# Side-chain substitutions in a nanobody against GABARAPL2

The target was gamma-aminobutyric acid receptor-associated protein-like 2 (GABARAPL2).

Target sequence: KTWLFRQAFEHRCVESAKIRAKYPDRVPVIVEKVSGSQIVDIDKRKYLVPSDITVAQFMWIIRKRIQLPSEKAIFLFVDKTVPQSSLTMGQLYEKEKDEDGFLYVAYSGENTFGF

Starting nanobody, numbered sequentially along the chain: QVQLVESGGGLVQPGGSLRLSCAASGFAASGLDILGMGWFRQAPGQGLEAVAAIDSFEGETYYADSVKGRFTISRDNSKNTLYLQMNSLRAEDTAVYYCAALAERDGDFVEISRYWGQGTLVTVSS

Structure prediction before any mutation:
Amino acid sequence: KTWLFRQAFEHRCVESAKIRAKYPDRVPVIVEKVSGSQIVDIDKRKYLVPSDITVAQFMWIIRKRIQLPSEKAIFLFVDKTVPQSSLTMGQLYEKEKDEDGFLYVAYSGENTFGF
Amino acid sequence: QVQLVESGGGLVQPGGSLRLSCAASGFAASGLDILGMGWFRQAPGQGLEAVAAIDSFEGETYYADSVKGRFTISRDNSKNTLYLQMNSLRAEDTAVYYCAALAERDGDFVEISRYWGQGTLVTVSS
């Protein structure tokens, strides 16, 4: 929309393309907290993830990163939709990657995304 | 140098027991934090099947339905060693058993990697 957002988009395109070329068996993922969620913030947003691990395994990685106890709920969203936990991250990436070449995954402590 | 080394496989009669071990080494020296470990198996002519897993956070365990109540996964954190206690063994448990680890390394990206051992053969003769 502005030249600043345009430049940031083009930078992400270059970054994702370099990563995909260097690590063809991995996919680049950006993880963000759903705005307004009560869950703790993640300390690192950019992940390089093997294509053959599942969404369920990736949820587990996020739980560890934020040190979320097993009794506390976490929900993952891609484009406001809950992905199937049995999909591989490679399958999810190809289906849902952004135009900038990153897969964006949001997490929340509440199953209220999309309202 | 990252290594996973399995041991404890062998020939056993139906109803018998075996304990598999997997020694993990080189992860900390390579800047890798283990997120979880598990056992997979491959019977002759079959695909790879997940058998059991344990995470490095709260030690939560997973078991395939086919082994629940018979197999127990555990980890000795002080020795970075994974175990699989296999009881009440059946002919259908015959397979090559593989130790696997999922690990991360911090950087500009958090890099996630999966590591495999070379496998250990378990034969249940009947």

All structures and binding outcomes described here were computed, and none were measured.

## The pocket around target I19 and the edge around K64

Step 1 introduced L35D and F109Y, and the model judged the binder more likely to bind. In CDR1, D35 stayed against target I61 and replaced leucine's packing on target K64 with a salt bridge, while binder D33 also paired with that lysine. In CDR3, Y109 kept the ring's contacts with target E15, I19, K46, Y47, L48 and F102 and added a hydrogen bond to E15. Both substitutions plausibly helped by giving a charged target residue a polar partner. This variant became the working design.

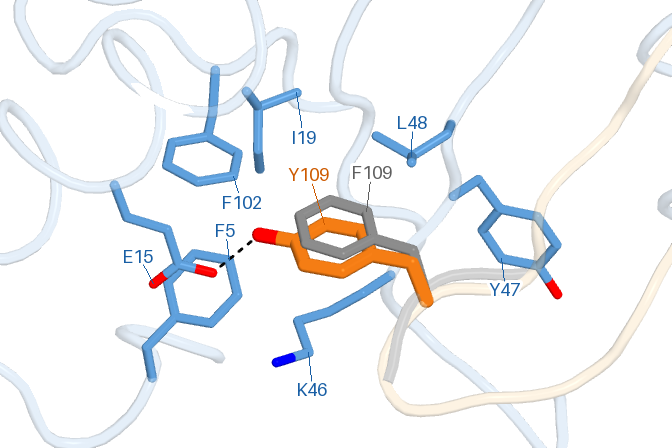
Binder F109Y is shown near target E15, I19, L48 and F102, with the old side chain gray, the new one orange and target residues blue. These views use one predicted model apiece and draw its polar contacts as dashes; the text goes by what most predictions agree on, which may be fewer bonds.

Step 2 combined D35N, I54N, F57Y and D108E, which made predicted binding less likely and were not kept. Neutral N35 lost the salt bridge to target K64. Y57 gained a hydrogen bond to the backbone of target Q67 but left L68. E108 preserved the bridge to target K46, and position 54 had little contact to lose, so the missing charge and reduced hydrophobic packing were the likelier causes.

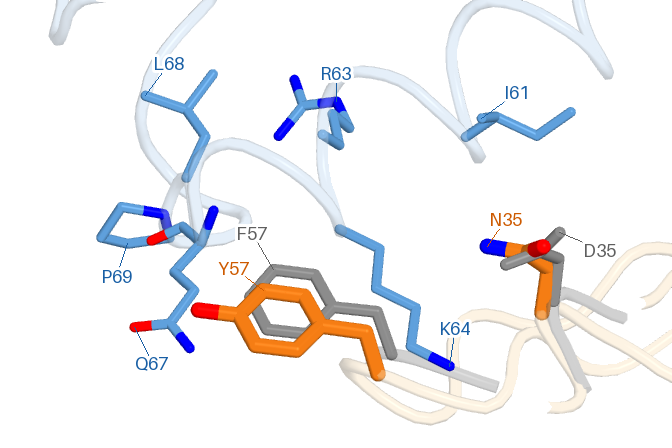
Binder F57Y and D35N are shown with target I61, K64, Q67 and L68.

## CDR3 along the target's K46–P50 strand

Step 3 tested L102I, D106Y, G107Y and D108Y. By the model, binding became far less likely, and the set was dropped. The tyrosines removed salt bridges to target R65 and K46 and a backbone hydrogen bond to K44, offering little beyond Y106 resting on that lysine. I102 shifted from target I53 to Q57. Three consecutive bulky rings probably suited this basic surface poorly.

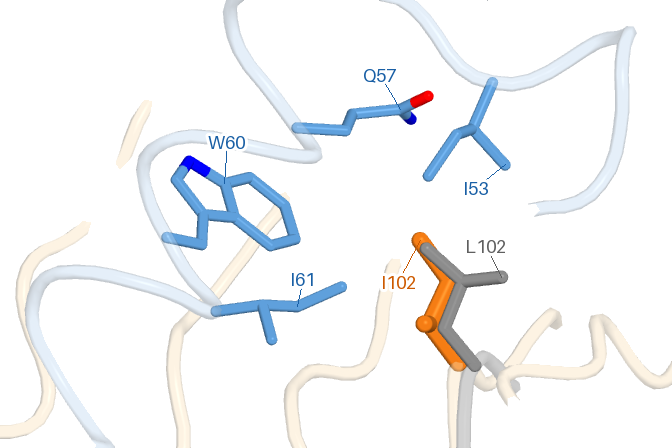
Binder L102I appears beside target I53, Q57, W60 and I61.

Step 4, comprising D55G, Y109L and R114L, was also far less likely to bind in the model and was discarded. L109 no longer reached target E15 or F102, suggesting that leucine underfilled the pocket. G55 gave up most contact with target W60, and L114 lost a salt bridge to target D52 without gaining firm packing.

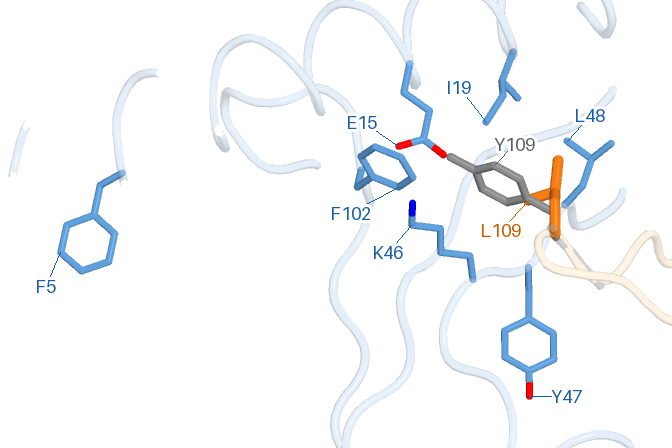
Binder Y109L is shown among target E15, I19, L48 and F102.

In step 5, G36I, E111Y and R114Y raised the modelled likelihood of binding. I36 lay against target Q57 and W60, where glycine had offered almost nothing. Y111 kept the contact with target L48 and added Y23, while Y114 exchanged the bridge to target D52 for packing against P50 and I53. Binder S56 also gained a hydrogen bond to target K64. Greater nonpolar coverage probably explained the gain, and all three substitutions entered the working design.

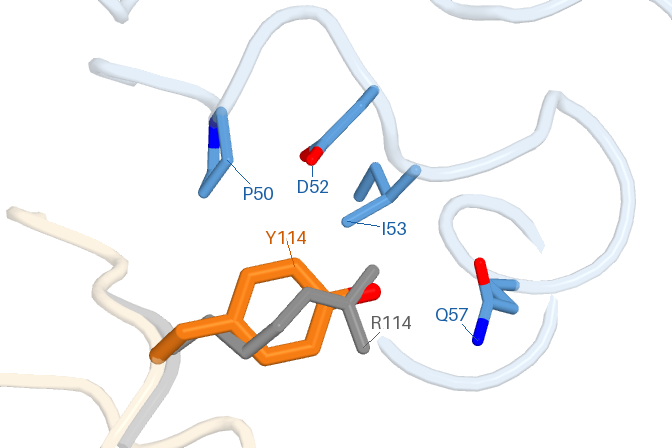
Binder R114Y is shown with target P50, D52, I53 and Q57.

## The helix bearing target W60 and K64

Step 6 paired D35Y with S113E and left the binder far less likely to bind, according to the model. Y35 touched target I61 and K64 but could not form the salt bridge, and binder S56 lost its bond to K64. E113 lay against target R26 without serine's hydrogen bond. As in step 2, the result was consistent with a preference for negative charge at position 35. Neither substitution was retained.

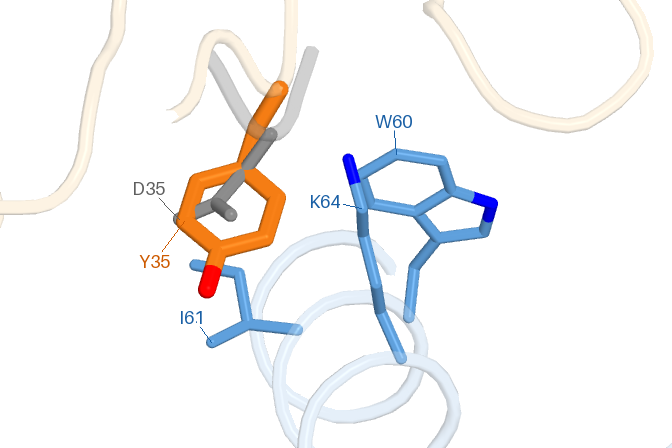
Binder D35Y appears beside target W60, I61 and K64.

With I36M and T61M in step 7, predicted binding was far less likely, so the working design stood. M36 lost target Q57 and only grazed W60, and M61 found no lasting partner. CDR2 also lost contacts with target W60, R63 and K64. Flexible methionine may have supported this region less well than compact, branched isoleucine.

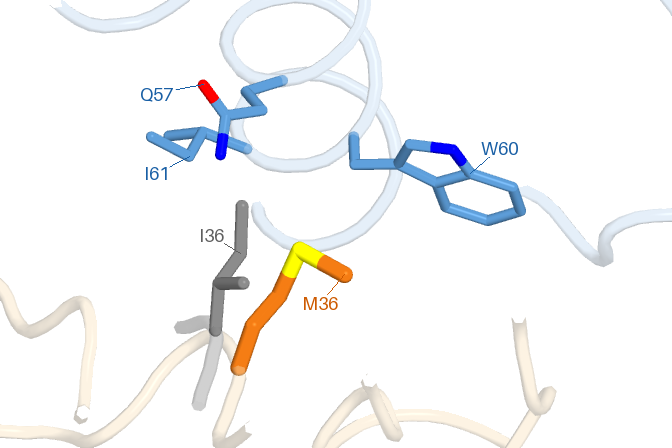
Binder I36M is shown with target Q57, W60 and I61.

## The I19 pocket and the surfaces facing CDR1 and CDR2

Step 8 introduced I54V, F57N, Y109L and S113W. The model rated this variant far less likely to bind, and it was dropped. It could not be placed reliably on the target, so no new contacts could be interpreted. Removing two well-packed rings, binder F57 and Y109, was one possible cause.

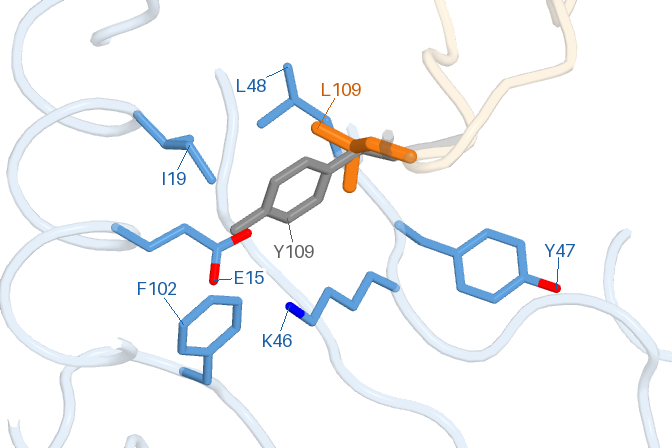
Binder Y109L is drawn with target E15, I19, Y47 and F102.

After A53F, E60M, D106W and Y109W in step 9, binding was predicted to be about as likely as before. W109 lacked the hydrogen bond to target E15 but occupied the pocket and reached P28. W106 traded the bridge to target R65 for packing on K44 and R65. M60 stayed against target W60, which F53 only brushed. The pocket apparently accepted a larger ring, although gains and losses may have cancelled. The working design was unchanged.

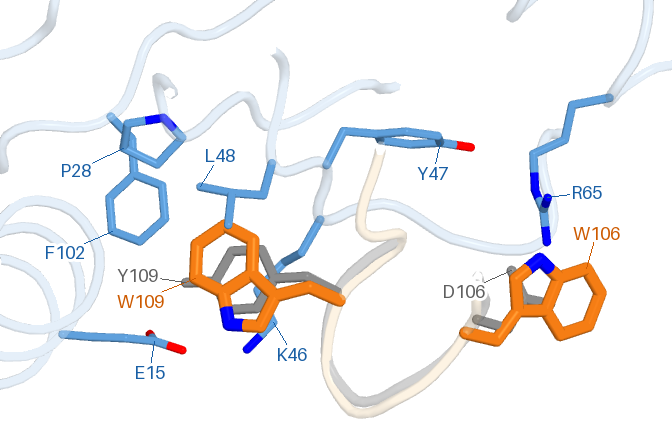
Binder Y109W and D106W are shown with target E15, P28, R65 and F102.

Step 10, F57M with T61F, lowered the computed likelihood of binding and was not adopted. F57 had spanned target R63, K64, Q67 and L68, whereas M57 touched only K64. Neighboring binder residues S56 and E58 each lost a hydrogen bond, and F61 hardly met the target. A broad ring seemed to cover this surface better than a narrow chain.

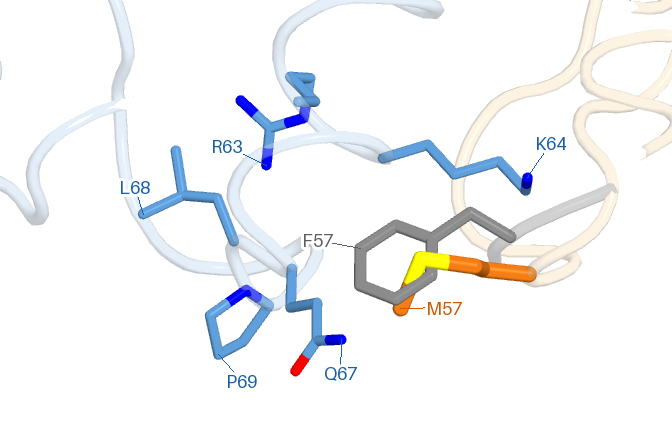
Binder F57M appears beside target R63, K64, Q67 and L68.

Step 11 made the substitutions I36L and D106E, which the model found far less likely to bind. L36 still met target Q57 and W60, and E106 still bridged to target R65. Other contacts were both gained and lost, so the contacts did not explain the size of the decline. Both substitutions were discarded.

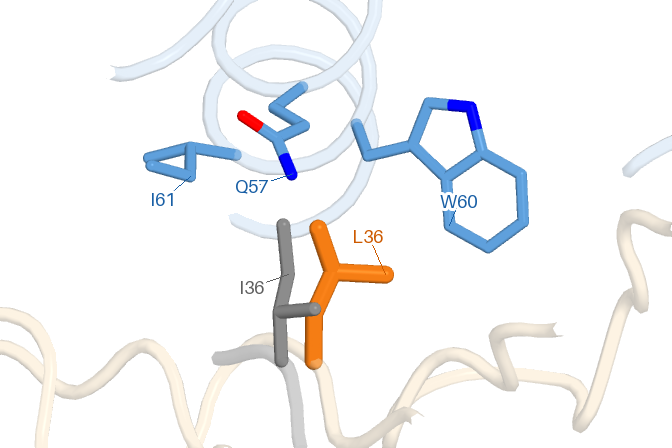
Binder I36L is shown with target Q57, W60 and I61.

## CDR3 between target R26 and R65

Step 12 combined G107R, Y111E, S113D and Y114F, leaving the modelled chance of binding about the same. D113 formed a salt bridge with target R26, perhaps offsetting the packing that E111 lost on target Y23 and L48. F114 met target P50 and I53 as tyrosine had, and R107 kept the backbone bond to target K44. None was carried forward.

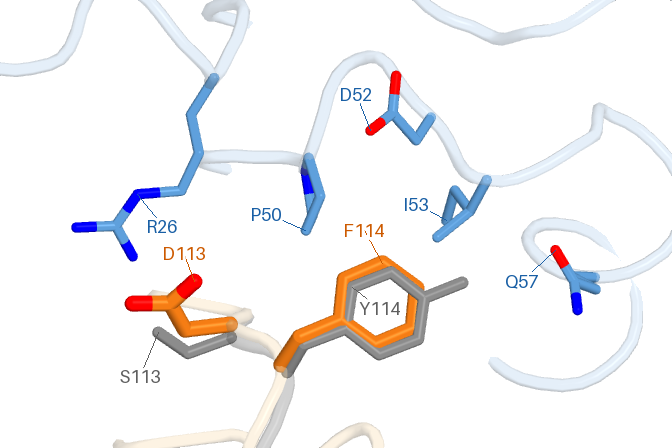
Binder Y114F and S113D are shown with target R26, P50, D52 and I53.

E104R and Y111I, in step 13, made binding far less likely by the model and were rejected. R104 replaced a salt bridge to target R65 with a positive charge close to both K64 and R65, and binder D33 lost its bridge to K64. Because I111 retained target Y23 and L48 and added R26, repulsion at position 104 was the more plausible explanation.

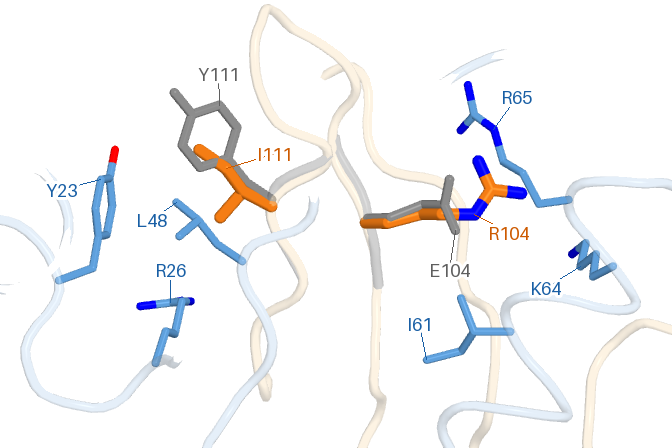
Binder Y111I and E104R appear with target Y23, L48, K64 and R65.

Step 14 tested D33Q, F57E, V110E and Y111L. The predicted likelihood of binding fell sharply, and the working design stood. E110 kept its backbone bonds to target K46 and L48 and gained a bridge to R65, while L111 remained packed. However, Q33 lost the bridge to target K64, E57 lost target R63, Q67 and L68, and binder E58 lost its hydrogen bonds to target S70. These losses may have outweighed the new charge pair.

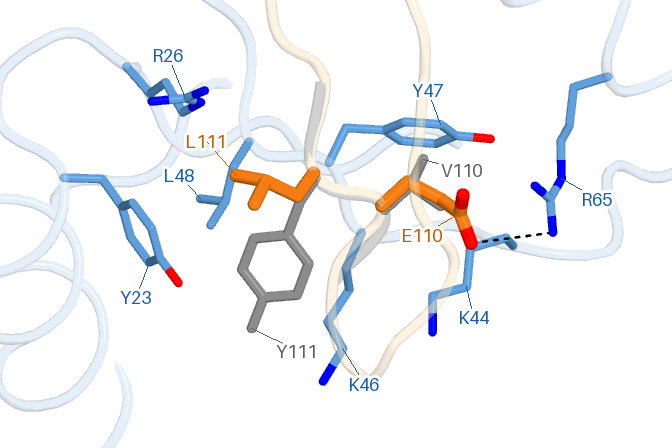
Binder V110E and Y111L are shown with target Y23, K44, Y47, L48 and R65.

Step 15 brought D33Y, E60D, Y109F and I112M, giving a variant far less likely to bind in the model. F109 stayed in the pocket without the hydrogen bond to target E15, and Y33 lost contact with target K64. D60 and M112 kept their predecessors' contacts. Lost polar interactions may have contributed, but step 9 had tolerated losing the E15 bond, so the cause remained uncertain. The set was dropped.

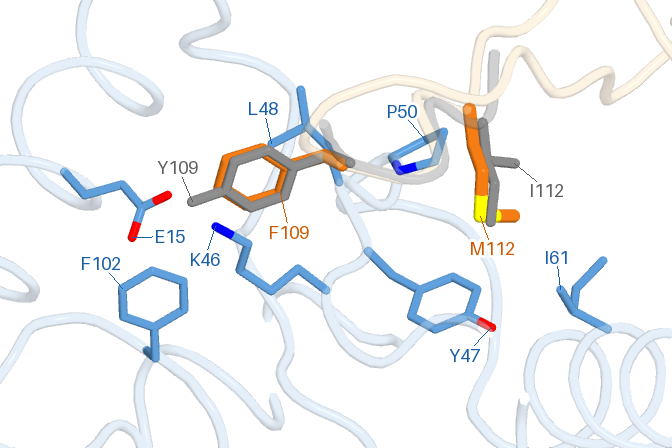
Binder Y109F and I112M are drawn with target E15, L48, P50, I61 and F102.

## The rim from target R63 to E71

In step 16, D33P, I34V, S56V and E58R made the binder more likely to bind, by the model, and all four were kept. R58 gave up hydrogen bonds to target S70 but removed a negative charge near E71, and it lay against R63 and S70 despite sharing R63's charge. V56 replaced a hydrogen bond to target K64 with packing, while P33 and V34 largely withdrew from that lysine. Elsewhere, binder I36 reached target I61, Y114 hydrogen-bonded to target D52, and D108 lost its bridge to target K46. The added packing may have helped, but these mixed changes singled out no substitution.

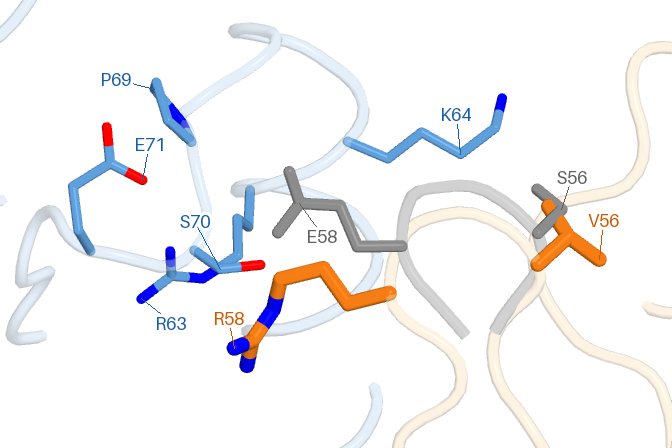
Binder E58R and S56V are shown with target R63, K64, S70 and E71.

## The whole interface

The best design combined the substitutions of steps 1, 5 and 16. It had a confidently predicted interface and was, by the model, far more likely to bind than the starting nanobody.

Final sequence: QVQLVESGGGLVQPGGSLRLSCAASGFAASGLPVDIMGWFRQAPGQGLEAVAAIDVFRGETYYADSVKGRFTISRDNSKNTLYLQMNSLRAEDTAVYYCAALAERDGDYVYISYYWGQGTLVTVSS

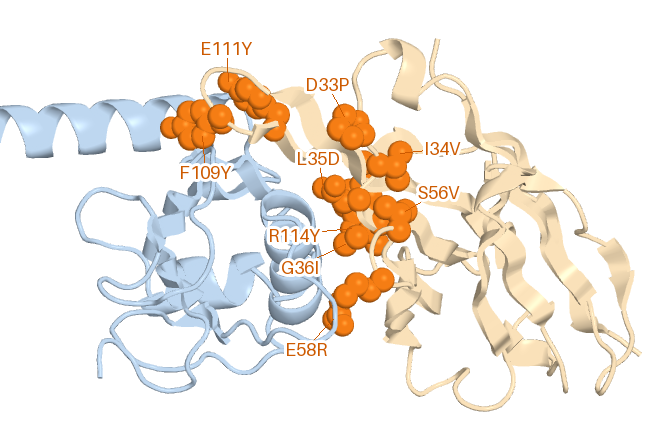
The final complex is shown with the target pale blue, the binder pale orange and side chains that differ from the start as orange spheres.

The predictions favored a CDR3 whose V110 and I112 backbones paired with the target strand at K46 and L48. Around these, they favored tyrosine at binder position 109 to fill the I19 pocket and bond to target E15, with tryptophan apparently tolerated, and rings at 111 and 114 to cover target Y23 and P50. Along the target helix, they favored acidic binder residues at 35 and 104 facing K64 and R65, isoleucine at 36 against W60, and phenylalanine at 57 reaching L68.

Because substitutions always came in groups, these preferences were inferences. On that basis, the predictions argued against leucine at binder position 109, loss of the ring at 57, loss of charge at 35, positive charge at 104, a run of bulky residues at 106–108, and even leucine or methionine in place of I36.